The target was a bacteriophage CI repressor from Campylobacterales, possibly a single domain of it: MLNMQSVVRRIKDVLIDEYKINVLDKNVAHELGLTATALSSQKSRDLIPYDALAMFCIRRKVSVNWLFFGVGNMEMDYAKKNL

The starting design was an 86-residue minibinder: NEEEEEEEEEEEFVEEQLFEALAELNRAIAEIRKNGSEDNKERIKELKALIKVAKVLVDEAGFDDEKKEAYLEALDEIFEELEALQ

Backbone model:
């Protein structure tokens, strides 16, 4: 199911290698170009920031299908374009 | 790095994202049509969200105007198809 809480959780999985202990919501907000307050509001209202998520997928080479639906692989593998 | 290779890789990556999104949209629509007795409202809403992100990717990819228009037209056609299935 697509909802903003699940999307934030998957973003944390993408970022975990950059943080030694844990990824905080404020770290996700910074990555998306949002304030912590704005991210909290979007999670509670289940509002999907489409522009920010698209840019995140481009920067981090993350599959939109995986980010939205949890299907397939997290990373878009460059080699997969061959078949 | 000294070259334009990063821009080419980014455009190529976005195009792969678009191909995967289009494949998922077409697969899901075919599935919805096979399961005509099921309530598909939530799934259609999710697929519309995928189209919205795909349109942002098209805007950000640096495609020439002709390619950009072709992608946007394909996405609009799929969106209309989803509207008809509701």

The site was largely helical. The binder's first helix lay against target I58, the K61 to V64 stretch and M76, while its second crossed target L2, Y50, A54, M55, F68 and F69. All structures here were computed, and every effect came from comparing predicted interfaces rather than from measurement. Each trial made replacements in the incumbent, the best binder so far.

The first trial changed A to S at position 49, where alanine rested on target Y50. This was predicted to boost binding, and S49 was carried forward. Serine kept the contact and added a hydrogen bond to Y50, probably gaining a polar anchor for little extra bulk.

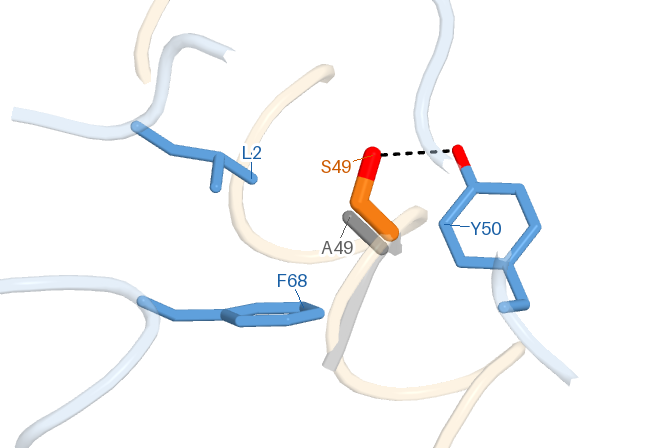
A to S at position 49 near target L2, Y50 and F68, with the old side chain gray, the new one orange and target residues blue. The close-ups each come from a single predicted structure, whose polar contacts are dashed; the discussion ignores those that don't recur across predictions.

Next came F to W at position 13, whose ring lay on target K61 and M76. Predicted binding hardly moved, so the incumbent stayed. Tryptophan also reached target C57, I58, V62 and Y78, but binder V14 and E20 lost contacts, perhaps cancelling the gain.

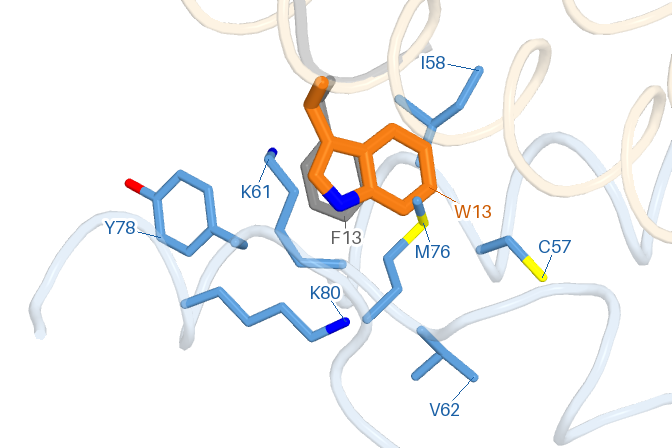
F to W at position 13, with target I58, K61, M76 and Y78.

Trial 3 paired E to Q at position 16, beside target M76 and K80, with S to R at position 49, the partner of target Y50. The pair left predicted binding essentially unchanged and was set aside. Arginine traded the Y50 hydrogen bond for a salt bridge and backbone bond to target D46, and glutamine kept only M76, plausibly an even exchange.

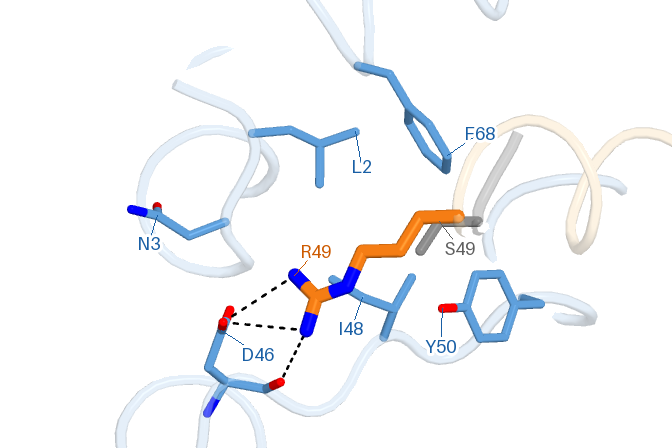
S to R at position 49, with target L2, D46, I48 and Y50.

Trial 4 combined L to A at position 50, K to Q at position 52 and E to H at position 60, which had touched target F69, Y50 and M55 respectively. Together they were predicted to diminish binding sharply. All kept those neighbours, but binder S49 lost its hydrogen bond. Alanine may have underfilled the space beside F69, though no replacement was isolated.

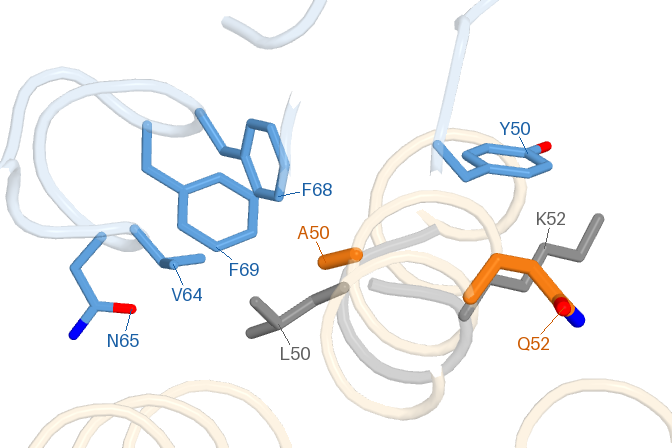
L to A at position 50 and K to Q at position 52, with target Y50, F68 and F69.

Then came F to Y at position 13, on target K61 and M76, and E to M at position 46, where glutamate hydrogen-bonded to the target's L2 backbone. The model predicted greatly diminished binding. Tyrosine gained backbone bonds to target C57 and V62, but methionine could not accept the bond from L2, which may have mattered more.

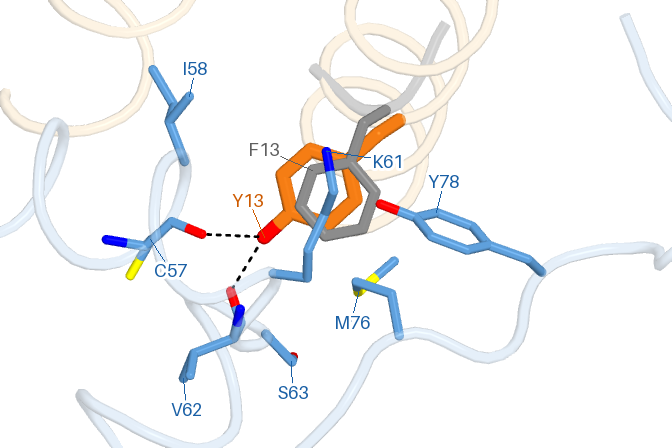
F to Y at position 13, with target C57, K61, V62 and M76.

Trial 6 made E to P at position 16, L to V at position 50 and E to M at position 60, formerly against target M76 and K80, F69, and M55 respectively. These were predicted to diminish binding. Valine and methionine kept their partners, while proline touched target Y78 instead. Lacking a backbone NH, it may have distorted the first helix, where binder E10 and F13 lost contacts.

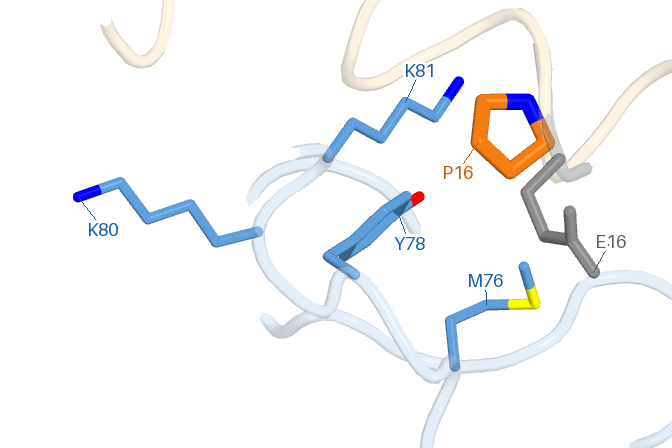
E to P at position 16, with target M76, Y78 and K80.

Trial 7 shortened acidic side chains: E to D at position 20, which met target S63, N65 and M76, and E to D at position 46, bonded to the target's L2 backbone. A boost in binding was predicted, and both joined the incumbent. Binder D20 kept only its backbone bond to N65, while binder D46 kept its contacts. The shorter side chain might hold L2 with less flexibility, but the contacts alone did not explain the gain.

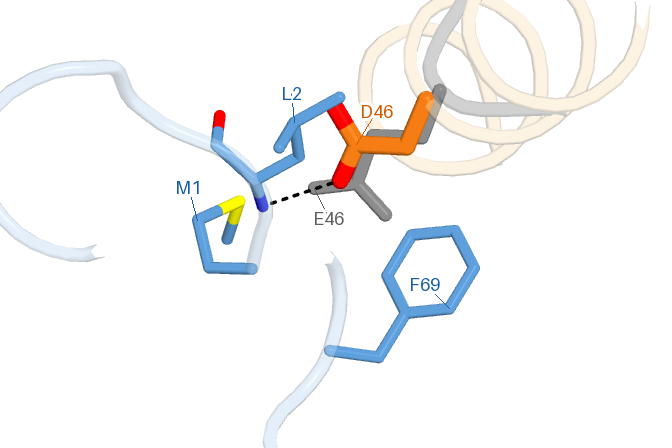
E to D at position 46, with target M1, L2 and F69.

Trial 8 tried A to L at position 21 and E to S at position 24, both grazing target N65, plus S to Q at position 49, bonded to target Y50. The set was predicted to diminish binding. Leucine reached target V64 and serine bonded to N65, but glutamine left Y50 for L2 and binder D20 lost its bond, apparently the costlier changes.

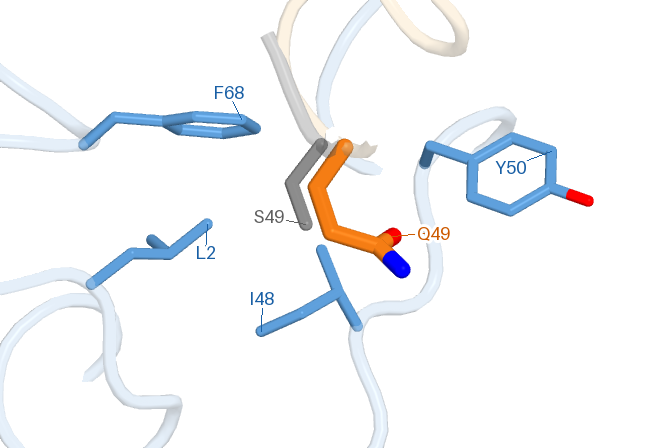
S to Q at position 49, with target L2 and Y50.

Next were E to W at position 16, then salt-bridged to target K80, and K to L at position 52, on target Y50. Binding was expected to diminish. Leucine stayed on Y50 and tryptophan spread over target M76, D77 and K81, which perhaps failed to repay the lost charge pair.

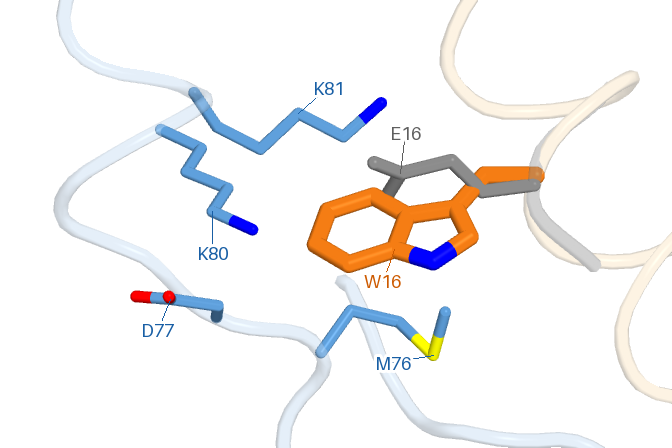
E to W at position 16, with target M76, D77, K80 and K81.

Trial 10 made F to L at position 13, against target K61 and M76, and E to H at position 60, against target M55. This combination was predicted to boost binding and became the incumbent. Leucine added target Y78 and histidine added I58. Either could have improved the fit, and histidine also removed a negative charge from a greasy patch.

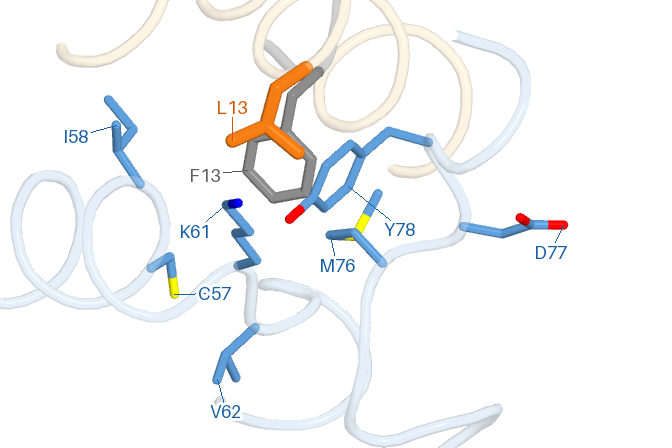
F to L at position 13, with target K61, M76 and Y78.

Trial 11 took E to F at position 16, on target M76, and D to M at position 46, bonded to the target's L2 backbone. The prediction was for severely diminished binding. Phenylalanine found no new partner, and methionine touched target M1, L2 and F69 without the hydrogen bond, again suggesting that packing could not replace it.

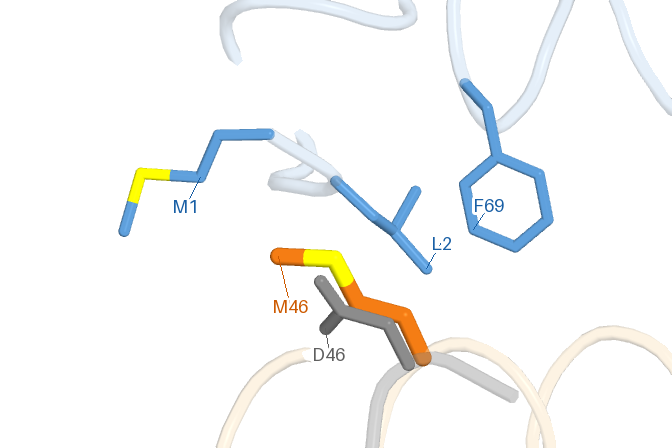
D to M at position 46, with target M1, L2 and F69.

Trial 12 brought E to V at position 42, barely reaching target M1, D to S at position 46, on target L2 and F69, and H to Y at position 60, on target M55 and I58. They were predicted to diminish binding. Valine settled on M1 and tyrosine kept histidine's partners, but serine, probably too short, lost L2 entirely.

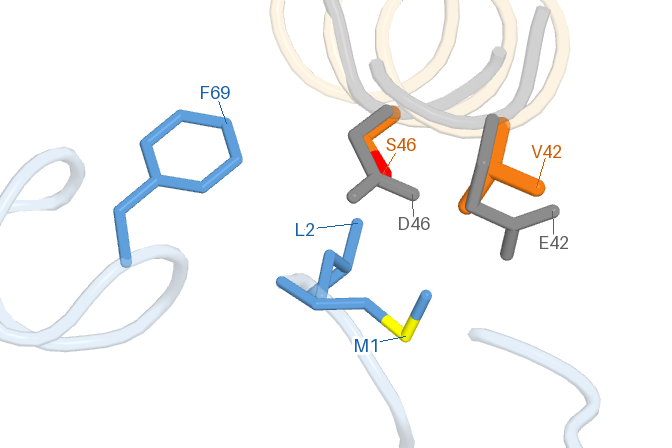
D to S at position 46 and E to V at position 42, with target M1, L2 and F69.

Trial 13 made Q to N at position 17, bonded to the backbone of target V62 and V64, E to R at position 42, near target M1, and V to A at position 56, on target Y50, D51 and A54. Here the model predicted a boost in binding, and all were kept. Asparagine preserved the backbone bonds, and arginine bonded to the L2 backbone and formed a salt bridge with target D46. Alanine touched only Y50, while binder L50, V53 and L57 gained target V64. Smaller side chains may have let the helices seat closer, though the credit could not be divided.

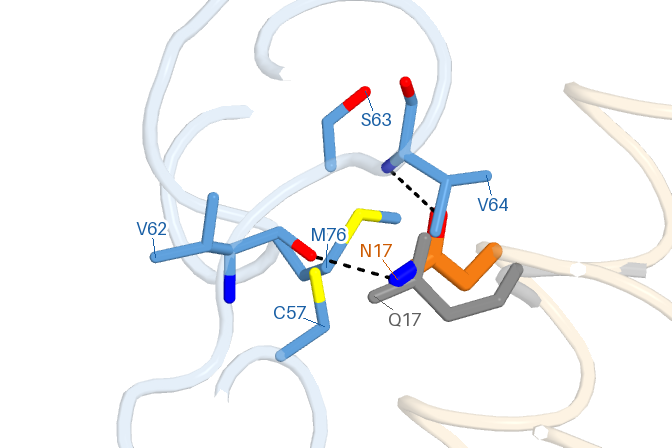
Q to N at position 17, with target V62, S63, V64 and M76.

Then followed D to L at position 46, bonded to target L2, A to V at position 56, on target Y50, and A to L at position 61, skimming target I58. Binding was predicted to diminish drastically. The binder shifted, its L61 found no stable partner and its V56 moved to target A54. Positions 42, 46 and 49 lost their bonds to L2 or Y50, suggesting that greasy bulk had dislodged the polar anchors.

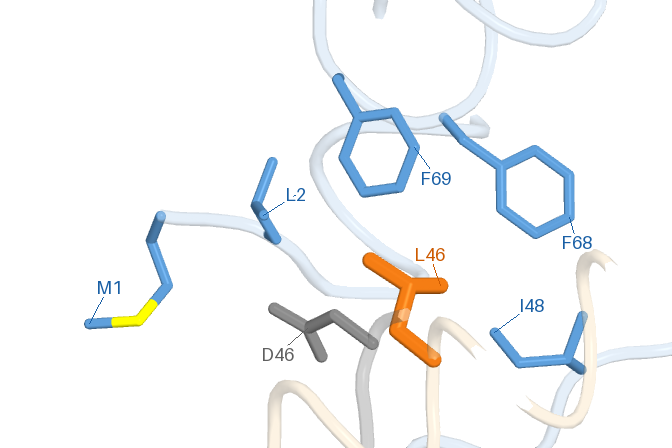
D to L at position 46, with target L2, F68 and F69.

Trial 15 changed E to D at position 12, which had no lasting target contact, and S to M at position 49, bonded to target Y50. Diminished binding was predicted. Binder D12 remained clear of the target, while methionine lay on L2 and Y50 without a hydrogen bond and binder D46 lost its own, making position 49 the likelier cause.

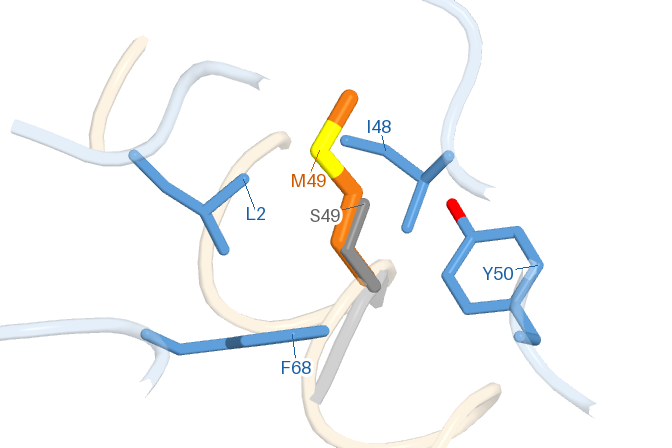
S to M at position 49, with target L2 and Y50.

Trial 16 combined R to K at position 43, away from the target, L to A at position 50, on target V64 and F69, and K to Q at position 52, on target Y50. These were predicted to diminish binding greatly. Binder K43 made no steady contact, Q52 stayed on Y50, A50 lost V64, and S49 lost its bond. The echo of trial 4 implicated the shared replacements at 50 and 52 without separating them.

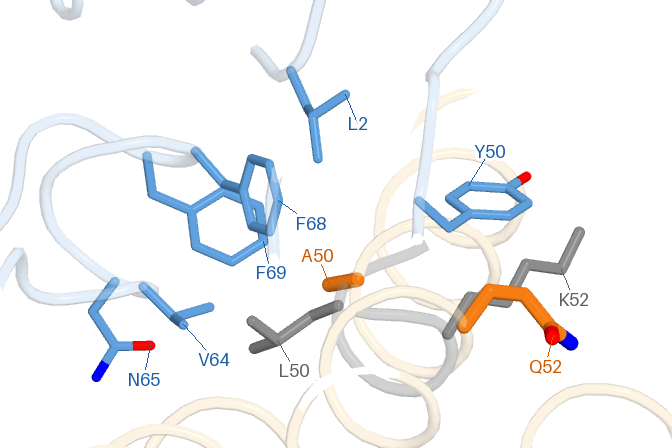
L to A at position 50 and K to Q at position 52, with target Y50, V64 and F69.

The best design was therefore that of trial 13, carrying L13, N17, D20, R42, D46, S49, A56 and H60. Its interface was confidently modelled, with predicted binding far above the starting design's: NEEEEEEEEEEELVEENLFDALAELNRAIAEIRKNGSEDNKRRIKDLKSLIKVAKALVDHAGFDDEKKEAYLEALDEIFEELEALQ

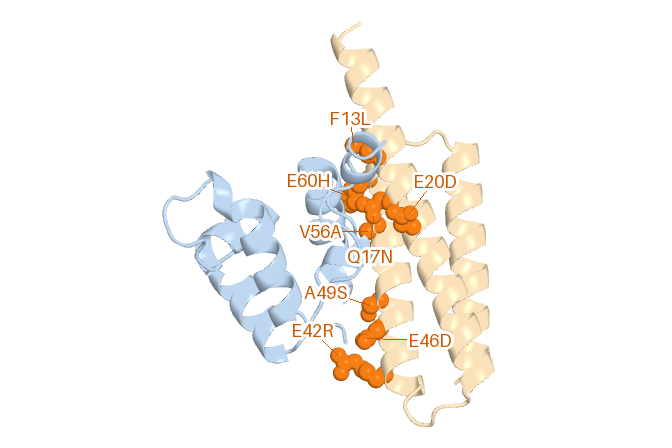
The whole final complex, with the target pale blue, the binder pale orange and side chains differing from the start as orange spheres.

For this target, the predictions favored compact polar anchors around a hydrophobic centre. The anchors were an acid at binder position 46, preferably aspartate, for the L2 backbone, serine at 49 for Y50, and an amide at 17 for the V62 and V64 backbone. Binder L50, V53 and L57 covered the target's A54, I58, V64, F68 and F69. Leucine at 13, aspartate at 20, arginine at 42, alanine at 56 and histidine at 60 were favored too, though only in combinations.

The predictions argued against hydrophobic residues or serine at 46, methionine or glutamine at 49, proline or aromatics at 16, and shrinking L50 or replacing K52, all likewise tested alongside other replacements. Extra packing did not appear to make up for a lost hydrogen bond to the target's L2 or Y50.